Student: The target is tRNA-specific adenosine deaminase from Nitrospirales.
Target sequence: MTAEPSILDRDQIFMHMALGVAKEAYRAGEVPVGAVLVKEGEMIATGYNRREGLQDPTAHAELLAIRAAAEVMGSWRLTETTLYVTLEPCTMCAGAIIQSRIARLVFGTAGAGKSICDFTAETQFNHRVIVQSGILAEDCRHLLQQFFQQLREALPVPS
Starting binder: HKIIKKYFKKLLKLLKKEKNKKIYKRVKKYKKFFFKRYKKNKKNYKKFVKYVYLGMIDLLDDPDLSKEAKKLVRKFIKYLKKIQ
The structures here are modelled, and every outcome is a computed prediction, not a measured affinity. Take Lys2Arg, in the binder's helix 1. Does it cost us anything in predicted binding to the target?

Tutor: No cost; predicted binding holds, and the parent sequence stays as it is. Lys2 has no steady contact with the target, and neither does Arg2. The substitution also keeps the positive charge, so there is probably little here for the target to notice.

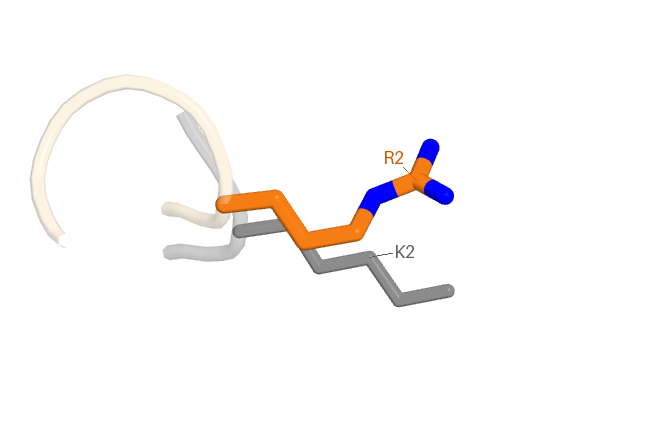
Lys2Arg, with the old side chain in gray and the new one in orange; target residues are blue in these close-ups, but none is close enough to be drawn here. In every panel, a dashed line is a polar contact in that particular model; only those that persist from model to model count as bonds in the text.

Student: Next is a triple, Tyr30Leu/Leu54Thr/Asp58Gln, with position 30 in helix 2 and the other two in helix 3. Does it weaken predicted binding?

Tutor: Yes, by a large margin, so the parent sequence stays. In the parent, Tyr30 packs against the target's His16 and Met17, and Leu54 fills a patch formed by the target's Met17, Gly20, Val21 and Met43. Asp58 hydrogen-bonds to target His16 and forms a salt bridge with target Lys23. The model finds no reliable placement for the candidate, so its new contacts can't be read. Losing the negative charge opposite Lys23 may contribute, but three substitutions came together and none can be singled out.

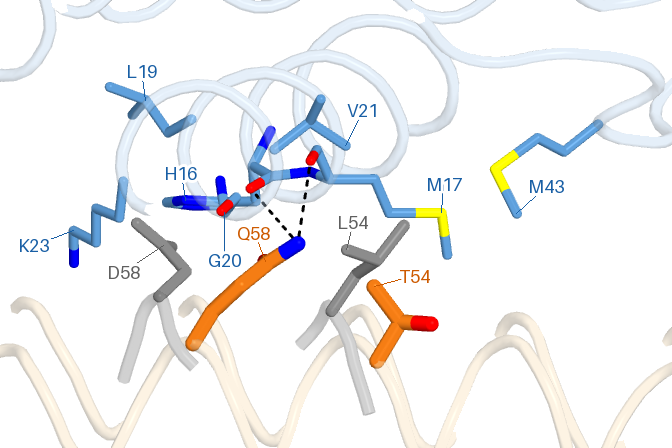
Asp58Gln and Leu54Thr, with target residues His16, Met17, Leu19, Gly20, Val21, Lys23 and Met43.

Student: Would a Tyr51Met variant, changed in helix 3, outcompete the parent sequence for the target?

Tutor: Plausibly yes; it is predicted to bind better, and Met51 is carried forward. Tyr51 packs on the target's Phe14 and Met43, and hydrogen-bonds to target Glu42 and to the backbone of Met43. Met51 gives up those hydrogen bonds and packs on target Met17 and Met43. Binder Lys47 also loses its hydrogen bond to the Met43 backbone. A flexible, nonpolar side chain may simply suit a surface rich in methionine, though the contact list alone would not have promised a gain.

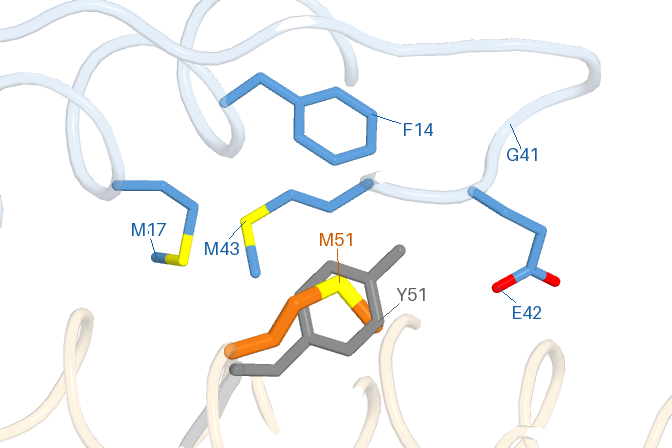
Tyr51Met, with target residues Phe14, Met17, Gly41, Glu42 and Met43.

Student: If you tried Phe33Leu/Leu54Tyr/Gly55Leu, one change in helix 2 and two in helix 3, what outcome for binding would you anticipate?

Tutor: A predicted improvement, and all three substitutions enter the parent sequence. Phe33 packed on the target's Arg10, Ile13 and Phe14, whereas Leu33 only grazes Ile13 and Met17. Tyr54 keeps Leu54's packing on target Met17, Gly20 and Val21, trading Met43 for Thr46. Gly55 had almost no contact; Leu55 packs on target His16 and Met17. Nearby, binder Phe48 gains packing on target Glu42, while Tyr30 loses His16 and Phe34 loses Met17. The added nonpolar bulk at 55 is a likely help, but the trio was never separated.

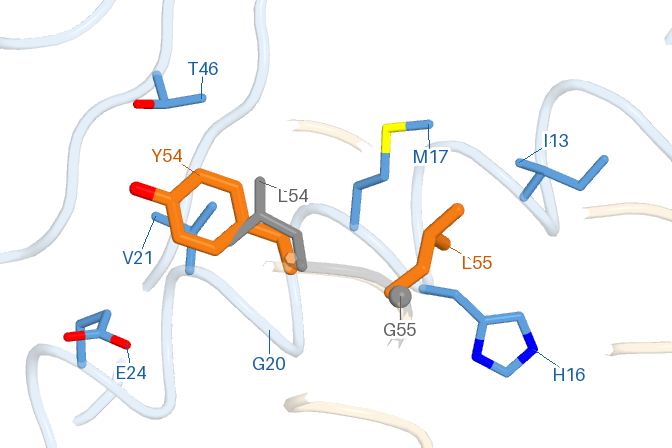
Leu54Tyr and Gly55Leu, with target residues Ile13, His16, Met17, Gly20, Val21, Glu24 and Thr46.

Student: Is the Arg26Ser/Lys36Arg/Asp58Leu variant, with two changes in helix 2 and one in helix 3, going to bind the target worse?

Tutor: Yes, much worse by prediction, and the parent sequence is kept. Arg26 packs on target His16, and Lys36 comes near only target Thr2. Asp58 holds target His16 and Lys23 and also packs on Leu19. The candidate has no trustworthy modelled placement, so nothing can be said of its replacement contacts. Leucine cannot offer a charge to Lys23, which is a reasonable suspicion, not a verdict on that one substitution.

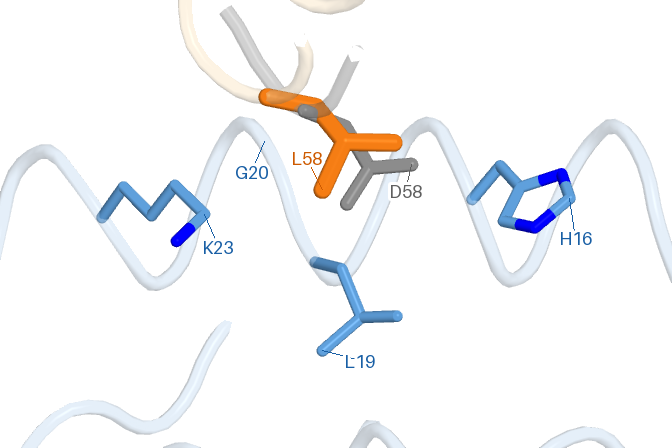
Asp58Leu, with target residues His16, Leu19, Gly20 and Lys23.

Student: A gentler version, then: Arg26Lys/Lys36Arg/Asp58Glu. Does it cost us anything in predicted binding?

Tutor: Yes, a great deal; the parent sequence stands. This time the contacts can be read. Lys26 only brushes target His16, while Arg36 gains a hydrogen bond to the backbone of target Ala3. Glu58 still hydrogen-bonds to target His16 and packs on His16, Leu19 and Gly20. However, both the salt bridge and the backbone hydrogen bond that Asp58 made with target Lys23 are gone, and Glu58 lies near the like-charged target Asp139. The longer acid may fit this spot poorly, although the changes at 26 and 36 cloud the test.

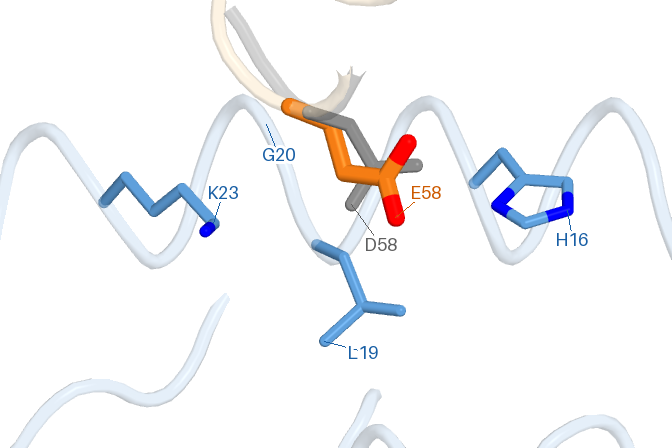
Asp58Glu, with target residues His16, Leu19, Gly20 and Lys23.

Student: Does Lys47Arg, in helix 3, weaken predicted binding?

Tutor: No, predicted binding looks unaffected, so Lys47 stays in the parent sequence. Lys47 packs on target Met43. Arg47 does the same and adds a salt bridge with target Glu42, but binder Arg37 loses its own packing on Glu42. The gain and the loss may roughly cancel.

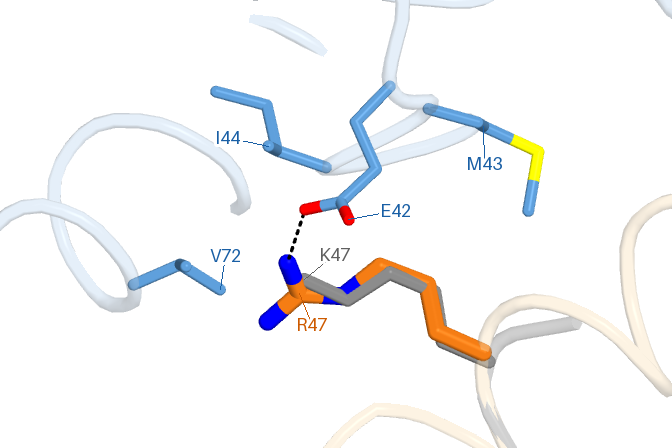
Lys47Arg, with target residues Glu42, Met43, Ile44 and Val72.

Student: Would the Lys36Ser/Lys47Arg/Leu55Ser variant outcompete the parent sequence?

Tutor: Plausibly not; the two look evenly matched, and the parent sequence is unchanged. Ser36 has no steady target contact, where Lys36 had only a marginal one. Arg47 again pairs with target Glu42, now packing on Ile44. Ser55 merely grazes target Met17, losing Leu55's packing on His16 and Met17. Elsewhere, binder Lys29 gains packing on target Asp9, and Leu33 on Ile13 and Phe14, while Arg37 loses its hydrogen bond to the Gly41 backbone and Phe48 its packing on Glu42. These shifts may offset one another, but the contacts don't settle why so small a residue at 55 is tolerated.

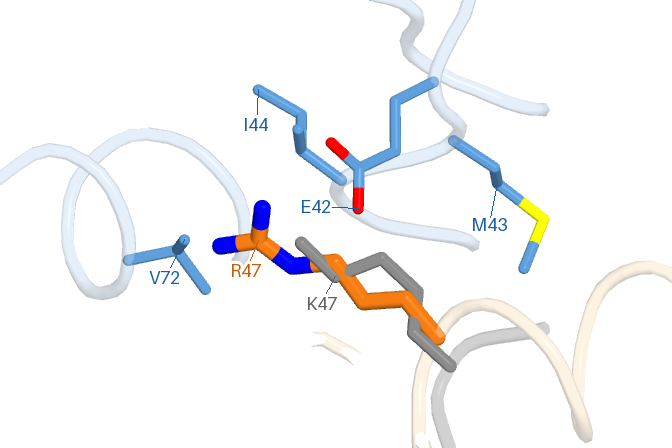
Lys47Arg as it appears in this triple candidate, with target residues Glu42, Met43, Ile44 and Val72.

Student: If you tried Arg37Asn in helix 2, what would you anticipate?

Tutor: A predicted improvement, so Asn37 joins the parent sequence. Arg37 hydrogen-bonds to the backbone of target Gly41 and packs on target Glu42; Asn37 barely reaches Gly41. Yet Glu42 gains partners: binder Asn44 hydrogen-bonds to it, and Lys47 packs on it and forms a salt bridge. Taking away one positive side chain may leave Glu42 free to pair with another.

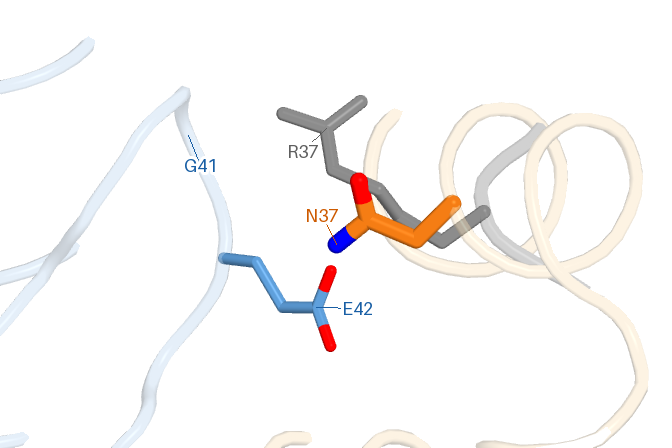
Arg37Asn, with target residues Gly41 and Glu42.

Student: Is the Leu33Met/Lys47Phe variant going to bind the target worse?

Tutor: Yes, worse by prediction, and neither substitution is kept. Leu33 packs on target Phe14, while Met33 packs on Ile13 and Met17 instead. Lys47 packs on target Glu42 and Met43 and has its salt bridge with Glu42; Phe47 only skims Met43, Ile44 and Val72. Phenylalanine has no charge to offer Glu42, which may be the main loss, though the pair was not tested apart.

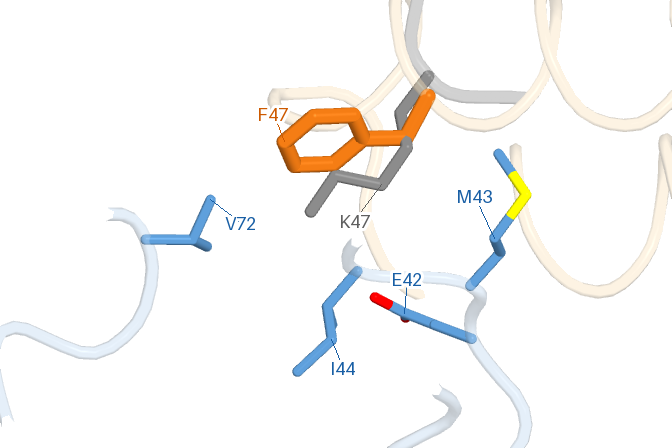
Lys47Phe, with target residues Glu42, Met43, Ile44 and Val72.

Student: Does Tyr30Phe cost us anything in predicted binding?

Tutor: Yes, some binding is predicted to be lost, and Tyr30 remains. Tyr30 now packs on target Ile13; Phe30 packs on Ile13 and His16, which looks no poorer. The visible losses are elsewhere: binder Lys50 no longer packs on target Met43, nor Leu55 on Ile13. Only a hydroxyl was removed, so its polarity may matter, but the contacts don't show how.

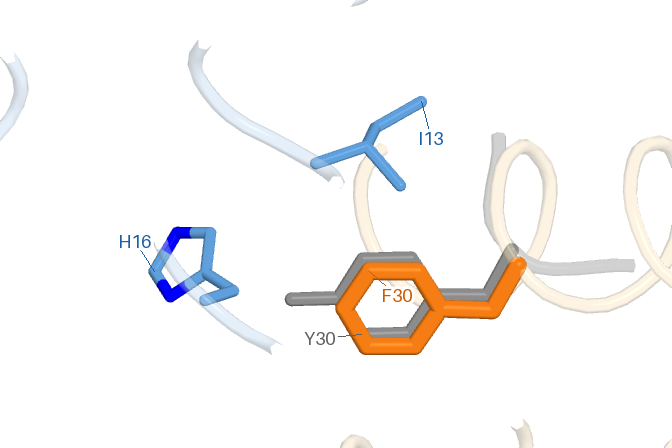
Tyr30Phe, with target residues Ile13 and His16.

Student: Does Lys40Arg/Lys47Arg, at the end of helix 2 and in helix 3, weaken predicted binding?

Tutor: No, it is predicted to strengthen it, and both arginines are carried forward. Lys40 scarcely meets target Glu40, while Arg40 hydrogen-bonds to that residue's backbone. Arg47 keeps the salt bridge with target Glu42 and packs on Met43 and Ile44. Binder Asn41 also gains a hydrogen bond to Glu42, though Tyr54 loses packing on Met17 and Leu55 on Ile13. Arginine's larger charged group may reach more partners here. Lys47Arg alone made no difference in an earlier parent sequence, but that one still had Arg37, so credit can't be divided.

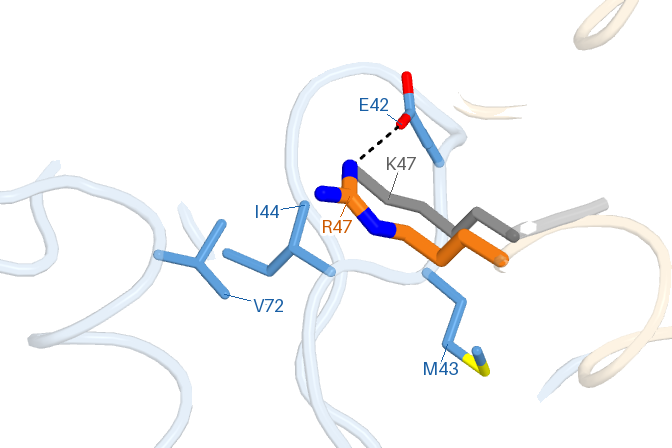
Lys47Arg as it appears in this double candidate, with target residues Glu42, Met43, Ile44 and Val72.

Student: Would an Asn37Arg variant, which restores the original residue, outcompete the parent sequence?

Tutor: Plausibly it would lose; predicted binding is worse, and Asn37 stays. Arg37 regains the hydrogen bond to target Gly41's backbone, and binder Tyr54 regains packing on Met17. In exchange, Leu33 loses packing on target Phe14, and Asn41 loses its hydrogen bond to Glu42. An extra positive charge may again disturb the arrangement around Glu42.

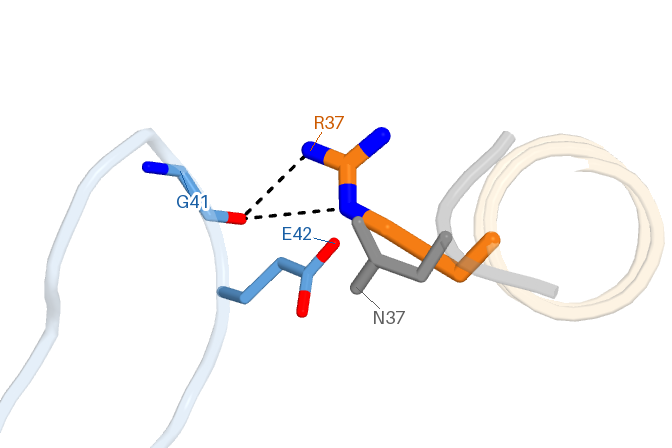
Asn37Arg, with target residues Gly41 and Glu42.

Student: If you tried Lys50Pro, within helix 3, what would you anticipate?

Tutor: A predicted decline, so Lys50 stays. Lys50 packs on target Met43, and Pro50 hardly meets it. Binder Tyr30 gains packing on target His16, and Tyr54 on Met17 and Met43, but Lys29 loses Ile13, and Asn41 and Asn44 both lose their hydrogen bonds to Glu42. Proline generally fits badly inside a helix, which may explain such widespread shifts.

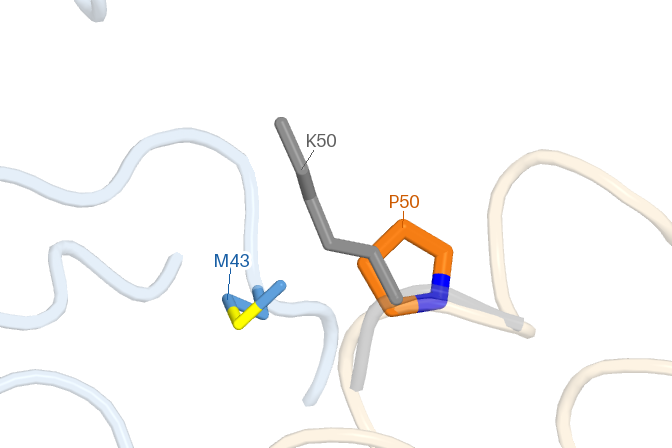
Lys50Pro, with target residue Met43.

Student: Is the Tyr30Gln/Leu55Phe/Asp58Met variant going to bind worse?

Tutor: Yes, far worse by prediction, and the parent sequence is retained. It gives up Tyr30's packing on target Ile13, Leu55's on His16 and Met17, and Asp58's polar and charged contacts with His16 and Lys23. No dependable placement emerges for the candidate, so what replaces them is unknown. Methionine's lack of charge opposite Lys23 is one plausible problem among three substitutions.

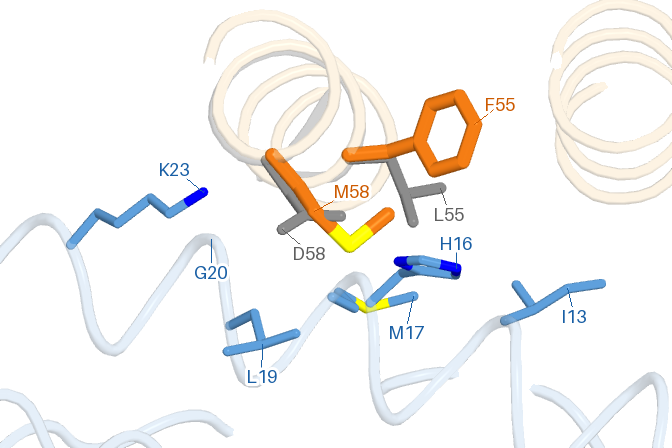
Asp58Met and Leu55Phe, with the variant laid onto the earlier design's pose, beside target residues Ile13, His16, Met17, Leu19, Gly20 and Lys23.

Student: Does Arg40Tyr cost us anything in predicted binding?

Tutor: Yes, binding is predicted to fall, and Arg40 stays. Its hydrogen bond to the backbone of target Glu40 disappears, and Tyr40 finds no steady contact. Binder Asn41 also loses its hydrogen bond to target Glu42. Leu33 swaps Phe14 for Ile13, Lys29 swaps Ile13 for Asp9, and Tyr30 gains His16. The missing arginine contact is the simplest likely reason.

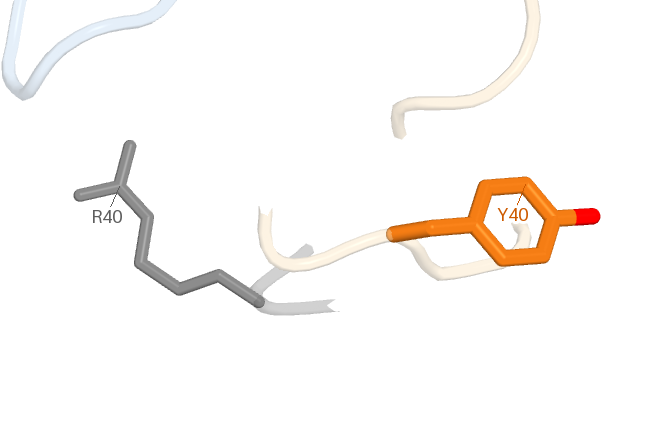
Arg40Tyr, with the old binder laid onto the new pose; no target residue is close enough to be drawn.

Student: Does Tyr54Phe weaken predicted binding?

Tutor: No, it looks unaffected, and Tyr54 is kept. Both side chains pack on target Gly20, Val21, Glu24 and Thr46. The shared aromatic ring probably does the work, with the hydroxyl adding little.

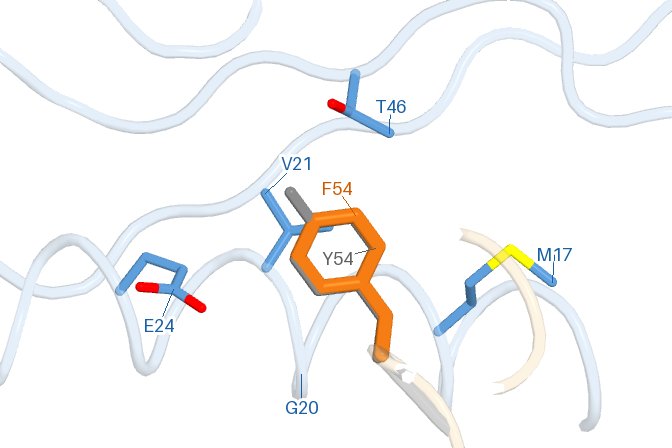
Tyr54Phe, with target residues Met17, Gly20, Val21, Glu24 and Thr46.

Student: Would the Arg40Met/Arg47Val/Phe48Ser variant outcompete the parent sequence?

Tutor: Plausibly it would lose; predicted binding is worse, and the parent sequence stands. Met40 loses the hydrogen bond to target Glu40's backbone. Val47 packs on target Glu42 and Met43 but cannot form the salt bridge. Ser48 drops Phe48's packing on Glu42. Binder Met51, Tyr54 and Leu55 gain packing on target Phe14, Met17 and Ile13 respectively, while Lys29 loses Ile13, Leu33 loses Phe14 and Asn41 loses its hydrogen bond to Glu42. Less charge facing Glu42 may hurt, but the three changes can't be separated.

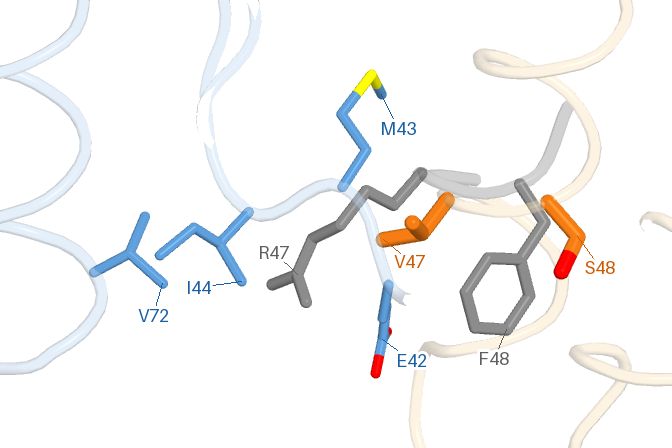
Arg47Val and Phe48Ser, with target residues Glu42, Met43, Ile44 and Val72.

Student: Which design is best overall?

Tutor: The parent sequence that took in Lys40Arg/Lys47Arg. It is predicted to bind far better than the starting binder, with a confidently modelled interface.
Best design: HKIIKKYFKKLLKLLKKEKNKKIYKRVKKYKKLFFKNYKRNKKNYKRFVKMVYYLMIDLLDDPDLSKEAKKLVRKFIKYLKKIQ

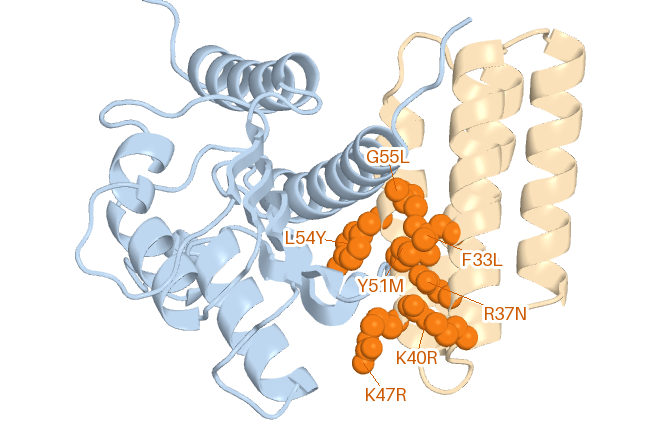
The whole final complex, with the target in pale blue, the binder in pale orange and the side chains that differ from the start as orange spheres.

Student: So what does this target want from a binder?

Tutor: The predictions favor an acid at binder position 58, specifically Asp, facing target His16 and Lys23. Gln, Leu, Glu and Met there all came with large predicted losses, though always alongside other substitutions. Near target Glu42, they favor a positive side chain at 47 and Asn, not Arg, at 37; the position 37 preference held in both directions. Uncharged Phe and Val at 47 appeared only in losing combinations. Arg at 40 is favored over Tyr, while its edge over Lys is unproven.

For the nonpolar surface, Met at 51 is favored over Tyr, and an aromatic ring suits 54, where Tyr and Phe look equal. Tyr at 30 is favored over the very similar Phe. Leu at 55 packs well on target His16 and Met17, but a combination carrying Ser there held even, so its value is uncertain. The best choice at 33 is also unresolved, and Phe48 was tested only in company.

Avoid proline at 50, within helix 3, and be wary of removing the charges that face Lys23 and Glu42. Position 2, away from the target, tolerates Lys or Arg.